The starting design is a 69-residue minibinder against the arginine repressor.

Target sequence: MSKHERHNAIRELIAQRPIASQDELRRKLVRRGFDVTQATLSRDIHELRIYKGPGGYALPNGNGHDEQDDLPDVDEVMSSFGLKVKQAQNQLVLVTTAGSAQPVALAIDHEDWPEVVGTLAGDDTVLIICPDQKRATVLAERLEKIIG

Starting binder: SRRRGMIRFFRLYLRRLRRQGRITIRRDGNTITIVLVGSESEAEFLQQLAAMYAEAAGDVTVEVERRPQ

Predicted structure:
Amino acid sequence: MSKHERHNAIRELIAQRPIASQDELRRKLVRRGFDVTQATLSRDIHELRIYKGPGGYALPNGNGHDEQDDLPDVDEVMSSFGLKVKQAQNQLVLVTTAGSAQPVALAIDHEDWPEVVGTLAGDDTVLIICPDQKRATVLAERLEKIIG
Amino acid sequence: SRRRGMIRFFRLYLRRLRRQGRITIRRDGNTITIVLVGSESEAEFLQQLAAMYAEAAGDVTVEVERRPQ
Repeated sequence: MSKHERHNAIRELIAQRPIASQDELRRKLVRRGFDVTQATLSRDIHELRIYKGPGGYALPNGNGHDEQDDLPDVDEVMSSFGLKVKQAQNQLVLVTTAGSAQPVALAIDHEDWPEVVGTLAGDDTVLIICPDQKRATVLAERLEKIIG
Repeated sequence: SRRRGMIRFFRLYLRRLRRQGRITIRRDGNTITIVLVGSESEAEFLQQLAAMYAEAAGDVTVEVERRPQ
């Protein structure tokens, strides 16, 4: 079995339930057919950026490889700092509180929504590019509902 | 809960600003000073987030100093 397959098995195992020790993780990998030593598993843990916290082994949050991928609740960010959204074809203009546009856009980008191709932020305005008009309409309705 | 989400948002924003070279962070005792290259509205917003962080952390004061672009 390949290193890639072993790494995927490790991700799956720690995502399903807490694993308190490296020996427990190794035993579970062996039951899945991976003949792995503790030395090999220790290198895998380092390469995958897995850390051991109070709840056991855990991967870094989301798509990231470090703490910057700990995402805020975008609904909370939008309800706090979003003021109005307007649509032009496949584009949305999101008006924010003064000075918050860049961090709001950053929070949206971290969601990696399929409705968002990308964002551009000023001081109080975020331009959101969507793939097409239909997806722009879907996102506009969602954002309007959050903002109120 | 809600306060935890805003602390994560604050940390996310600070990391972005640091990568952009737009902040310098100084610490003197229990006072943390964030020097921001940015607009007045950006500095006021950052001060708002920093105040929420300082409240959660306890004996820390966070101040924002602005330098124009």

All structures and binding outcomes here are computed predictions, not measurements.

The binder rests on the target through two helices. On helix 1, R2 and M6 lie against target E76, R8 meets target L71, and F9 sits among target P72, V77, F81, P103 and A107. Further along, Y13 touches target P103, while L12 and R16 reach target L106. On helix 2, F45 covers target F81, G99, S100 and P103. Binder R22 hydrogen-bonds to target Q102, and binder S39 and S41 to target D123, which also lies near the like charge of binder E42.

Each mutant is made from, and compared with, the best design so far, called the parent sequence. All mutations are in the binder.

## Mutant 1

What happens when three arginines are replaced through R8K, R11Q and R22Q?

Result: Predicted affinity falls sharply. In the parent, R8 rests on target L71, R11 grazes target D70, and loop residue R22 hydrogen-bonds to target Q102. Lysine and glutamine may not reproduce the contacts of arginine's broad guanidinium group, but the mutant cannot be placed reliably, and no single mutation can be blamed.

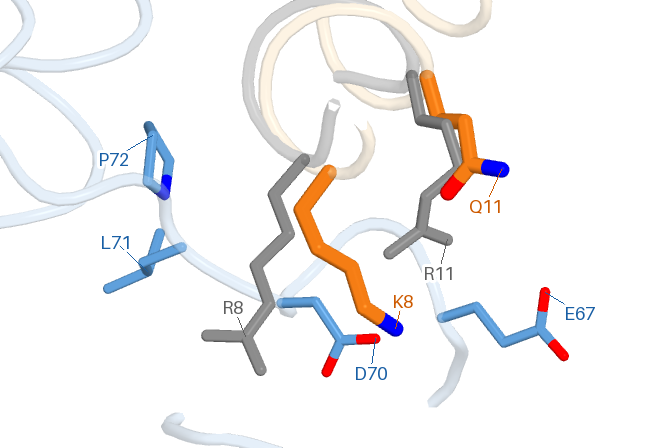
R8K and R11Q are shown near target D70, L71 and P72, with old side chains gray, new ones orange and target residues blue. Here and below, any dashes link polar atoms that lie close in one sampled model; the text follows the consensus of the predictions, so the two can differ.

## Mutant 2

How does the binder fare with R2W on helix 1 and F45N on helix 2?

Result: It is a poorer predicted binder. W2 loses the arginine's contact with target E76, and N45 trades broad aromatic packing for a hydrogen bond to target S100. The binder shifts, its R16 gaining target Q102 and A105 while its M6 and F9 leave target F81. Reduced hydrophobic burial may contribute, as may the loss at position 2.

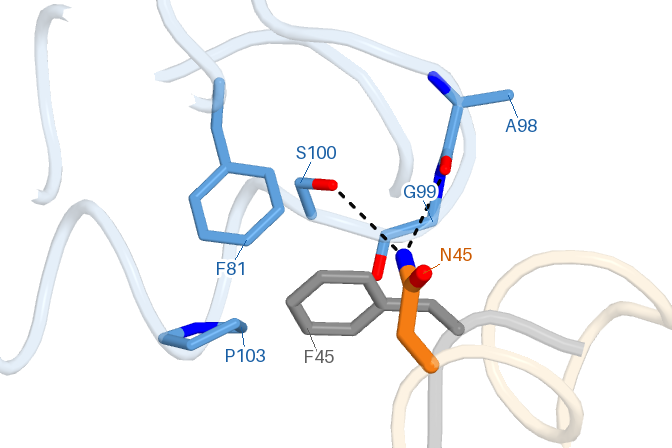
F45N is shown with target F81, G99, S100 and P103.

## Mutant 3

What follows from adding one aromatic ring and removing another, with M6F and F45S?

Result: Predicted affinity is about the same, and the parent is kept. F6 only skims target D73, E76 and V77, and in the shifted pose binder F9 exchanges target P72 and F81 for L106. The small S45 hydrogen-bonds to target S100 and the backbone of A98 and G99, while binder Q48 meets target F81. These gains may offset the lost packing.

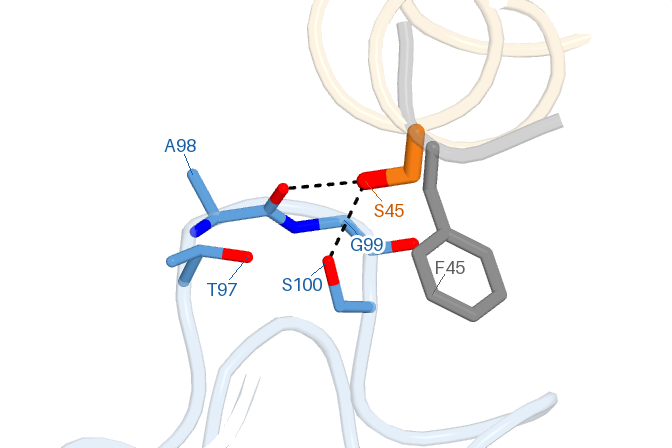
F45S is shown beside target A98, G99 and S100.

## Mutant 4

What do G5A on helix 1 and V37T on strand 2 do?

Result: The mutant is predicted to bind better and becomes the parent sequence. G5 hardly reaches target P72 and E76, whereas alanine's methyl group packs against E76. As the pose adjusts, binder R2 hydrogen-bonds to target S80, and binder R8 to the backbone of target L71. Alanine also favors helices more than glycine does, making it a plausible cause, though V37T could contribute without touching the target.

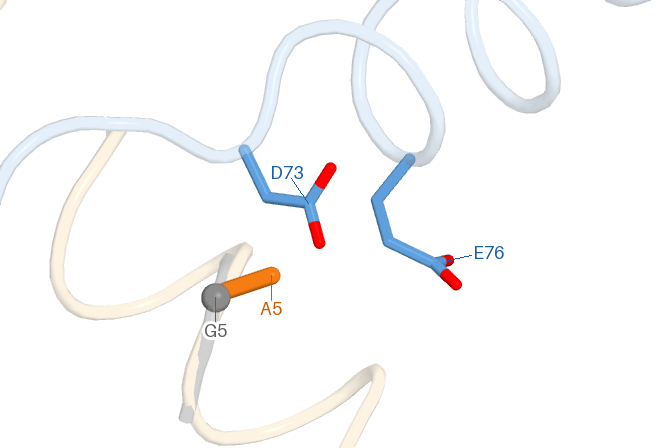
G5A is shown near target D73 and E76.

## Mutant 5

How does helix 1 respond to R11N, L12M and Y13R?

Result: The mutant underperforms badly in silico, with no dependable pose. The parent's R11 has no lasting contact, but its L12 lies against target P72, L106 and H110, and its Y13 against target P103. A flexible methionine and a charged arginine may suit this largely nonpolar surface less well.

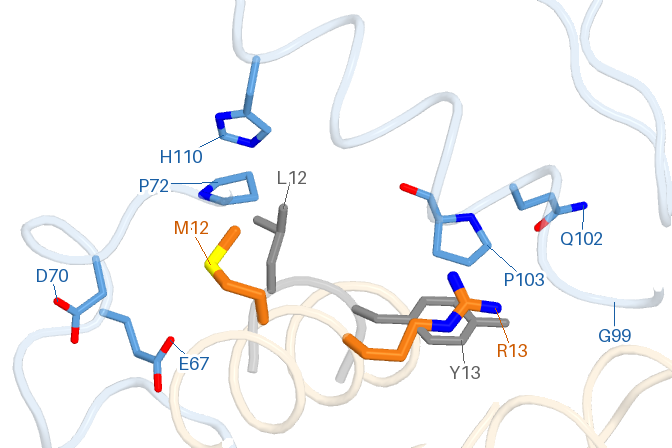
L12M and Y13R are shown with target P72, P103 and H110.

## Mutant 6

What is the effect of L36F on strand 2 together with E42Q on helix 2?

Result: Predicted affinity rises, and both mutations enter the parent sequence. Position 36 stays off the interface, and Q42, like the glutamate before it, only brushes target G99, Q102 and D123. The contacts do not explain the gain. Removing a negative charge near D123 might help in this pose, or F36 might alter the binder's own packing.

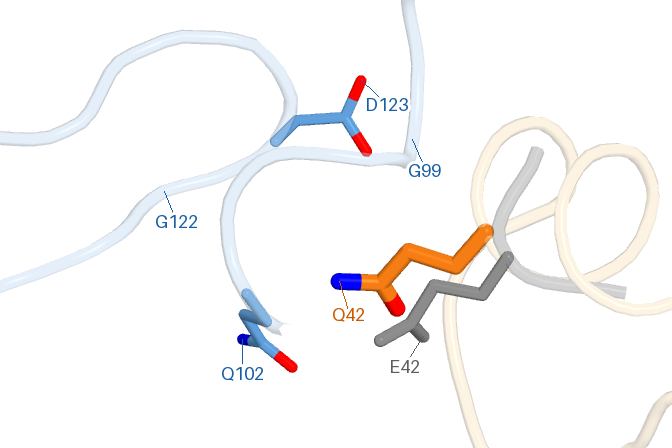
E42Q is shown beside target G99, Q102 and D123.

## Mutant 7

What comes of trimming side chains on strand 2 and helix 2 with I32V and Y53L?

Result: The pair is expected to hurt binding. Neither position holds a steady target contact before or after, and the only gain is binder R8 meeting target D69. The cause may lie within the binder's fold, since the interface offers no explanation.

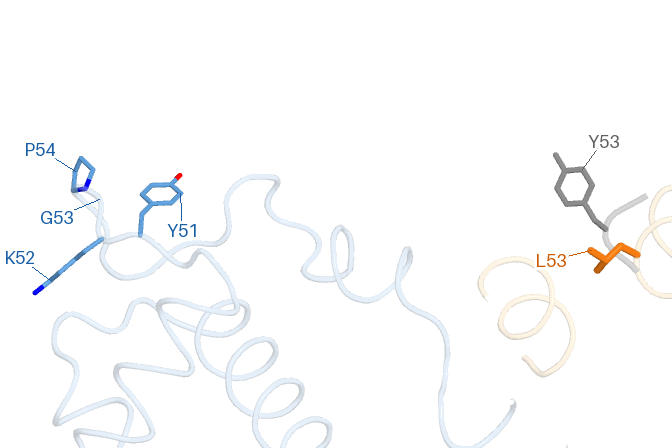
Binder Y53L is shown with target Y51, K52, G53 and P54.

## Mutant 8

How do R11E and R22M change the prediction?

Result: The mutant is a much poorer predicted binder and cannot be positioned with confidence. R11E reverses a charge that lightly touches target D70, and methionine cannot replace the hydrogen bond from binder R22 to target Q102. Mutant 1 also loses R22, which casts suspicion on that position without isolating it.

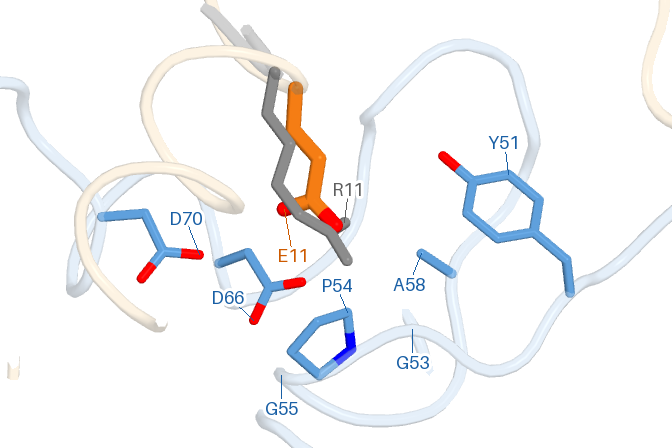
R11E is shown with target residues including D66 and D70.

## Mutant 9

What happens with R18S on helix 1 and Y53V on helix 2?

Result: Predicted binding is essentially unchanged, so the parent stays. Neither position engages the target in either form, although binder S39 loses its hydrogen bond to target D123. Position 53 apparently can do without tyrosine, hinting that the cost in mutant 7 comes from I32V or from leucine in particular.

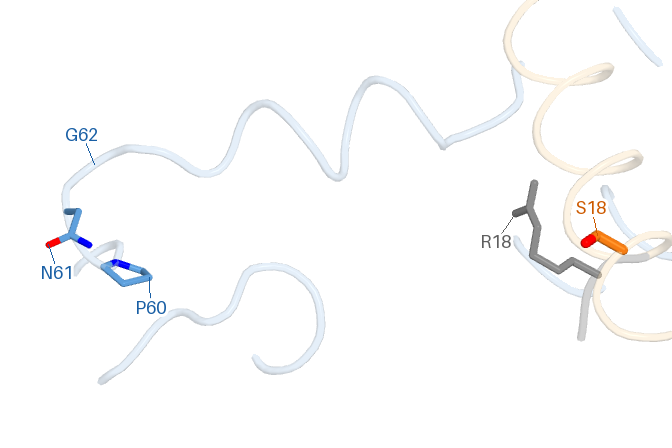
R18S is shown with target P60, N61 and G62.

## Mutant 10

How does helix 2 respond to Q42E, A43F and Q47R?

Result: Predicted affinity drops steeply, and no trustworthy pose emerges. Q42E restores the negative charge near target D123, but earlier parents dock with that glutamate, so it is unlikely to be the whole cause. Binder A43 and Q47 have no stable target contacts, and added bulk or charge there may instead disturb the binder itself.

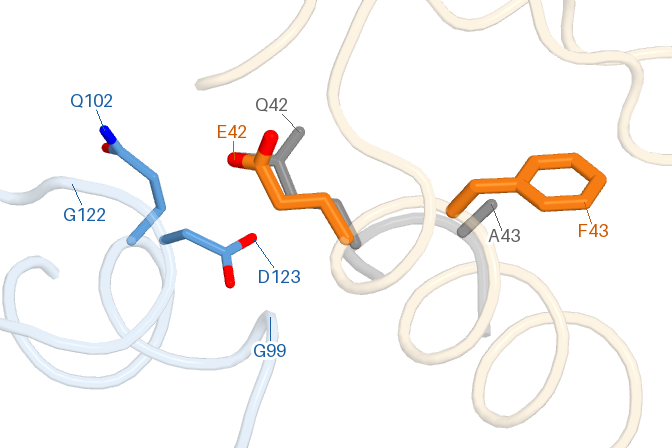
Q42E and A43F are shown near target G99, Q102 and D123.

## Mutant 11

What do two asparagines, R8N and Q42N, bring?

Result: The mutant is predicted to bind far worse, and its placement is uncertain. The parent's R8 lies along target D70 and L71, while its Q42 makes only glancing contacts. Asparagine lacks arginine's reach and charge, so R8N is a reasonable suspect, though Q42N cannot be excluded.

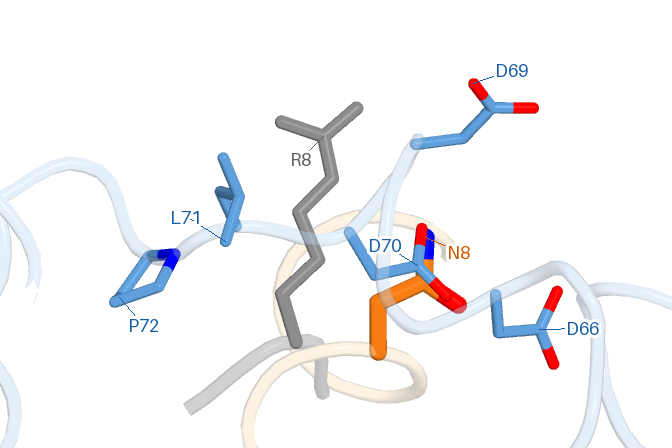
R8N is shown beside target D69, D70 and L71.

## Mutant 12

What follows when R11H and R19M replace two arginines on helix 1?

Result: The mutant performs about like the parent in silico and is not carried forward. The pose moves, H11 gives up a faint contact with target D70, and position 19 remains off the interface. Neither arginine seems essential.

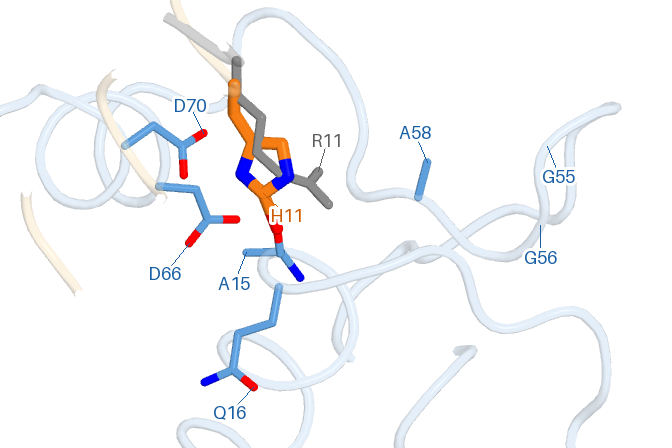
R11H is shown with target residues including A58, D66 and D70.

## Mutant 13

How does the binder fare with R11E, Q42E and, on strand 3, R66W?

Result: It is predicted to bind worse. E11 and W66 make no steady target contact, while E42 settles against target G99, close to the like charge of D123. In the shifted pose, binder R16 gains a hydrogen bond to target Q102 and a salt bridge to D109, but binder R2, A5 and M6 lose their packing on target E76. Which change tips the balance is unclear.

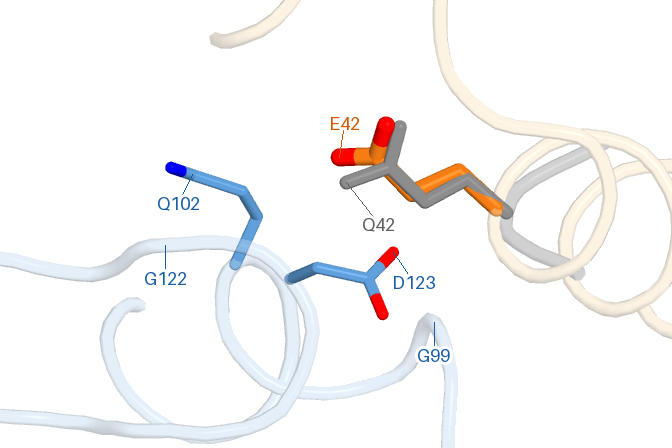
Q42E is shown with target G99, Q102 and D123.

## Mutant 14

What if R11E and Q42E come with L49F on helix 2?

Result: This mutant is a better predicted binder and becomes the parent sequence. Again E11 is free of the target, E42 meets target G99 (now also D123, despite their like charges), and packing on target E76 is lost. The shift brings binder F9 and L12 onto target L71, and F9 onto L106 as well.

Since mutant 13 shares the other two mutations, the difference lies in having L49F, lacking R66W, or both. Binder L49 just reaches target F81 and F49 has no lasting contact, so any benefit from the ring is probably indirect, perhaps through how the helices sit.

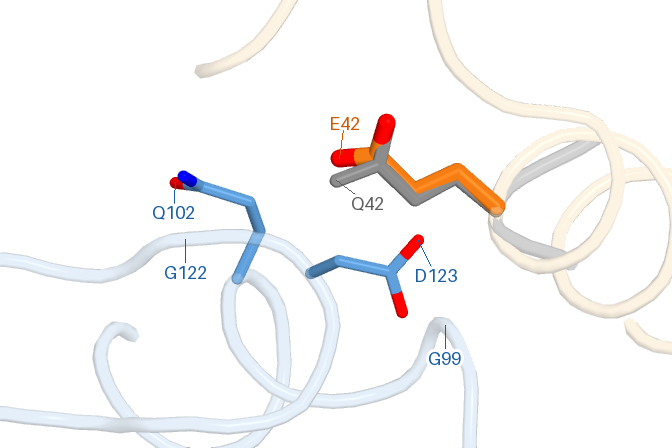
Q42E is shown beside target G99, G122 and D123.

## Mutant 15

What is the effect of moving an aromatic ring along helix 1 with F9L and L12Y?

Result: Predicted affinity falls a long way, leaving no reliable pose. The parent's F9 nestles among target L71, P72, V77, P103, L106 and A107, with its L12 alongside on target L71. Leucine may underfill that hydrophobic site, and the larger, more polar tyrosine may crowd its edge. The two effects cannot be separated here.

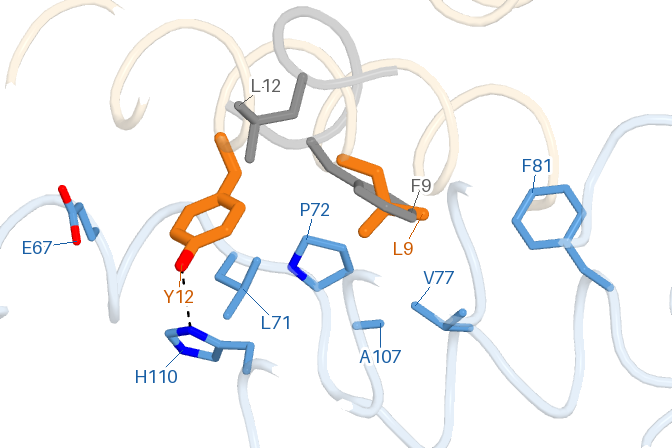
F9L and L12Y are shown among target L71, P72, V77 and A107.

## Mutant 16

What do R2M and A5G do at the start of helix 1?

Result: The mutant is predicted to bind much worse. Neutral M2 loses the salt bridge that R2 makes with target E76, and G5 scarcely reaches target L71, where A5 packs. The binder shifts, and its F9 also leaves L71. Lost charge pairing and a more flexible helix could both contribute.

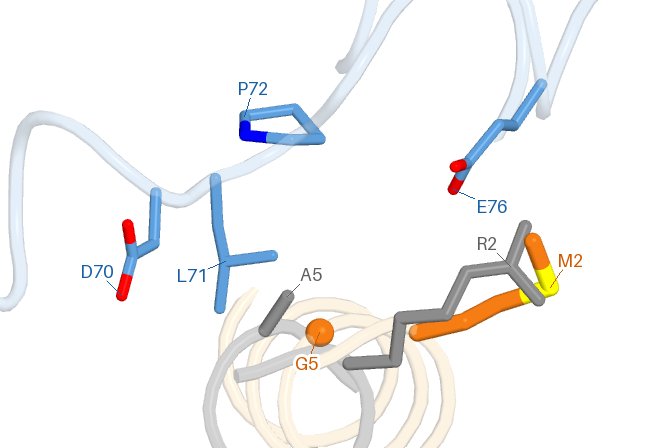
A5G and R2M are shown near target L71, P72 and E76.

## The resulting design

The best design is mutant 14, a far better predicted binder than the start, with a confidently modelled interface. It carries G5A, R11E, L36F, V37T and L49F, and position 42 is back to its original glutamate.

Final binder: SRRRAMIRFFELYLRRLRRQGRITIRRDGNTITIVFTGSESEAEFLQQFAAMYAEAAGDVTVEVERRPQ

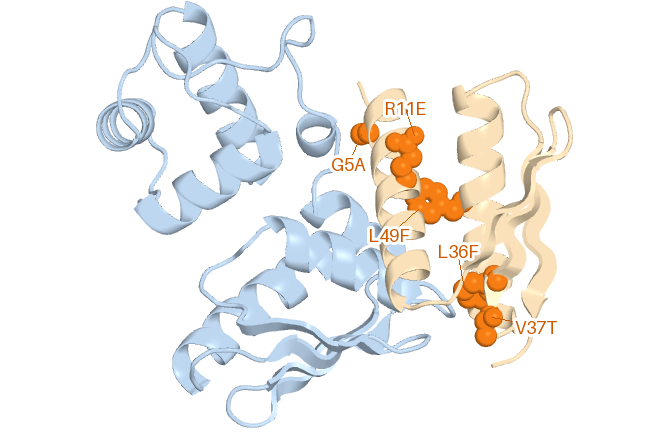
The final complex is shown with the target pale blue, the binder pale orange and side chains that differ from the start as orange spheres.

## What this target wants

The predictions favor a hydrophobic face on binder helix 1. A large aromatic F9 fills the site around target P72, V77, P103 and L106, a small A5 and an aliphatic L12 cover target L71, and Y13 rests on target P103. On helix 2, F45 spans target F81 and the G99 to P103 region, although a hydrogen-bonding serine is tolerated there alongside M6F.

Around this core, they favor matched polar partners: binder R2 for target E76, binder R16 for target D109 and Q102, binder Q20 for target Q102, and the hydroxyls of binder S39 and S41 for target D123. Binder position 11 accepts varied side chains, and position 42 takes glutamine or glutamate depending on the accompanying mutations.

The predictions argue against combinations that shrink F9, replace L12 or Y13, or remove R2 or the methyl group of A5. Every mutant lacking R8 or R22 also fares much worse in silico, although neither is among the final design's main contacts. Because all mutations come in groups, these preferences are inferences, and positions away from the target can also move predicted affinity in either direction.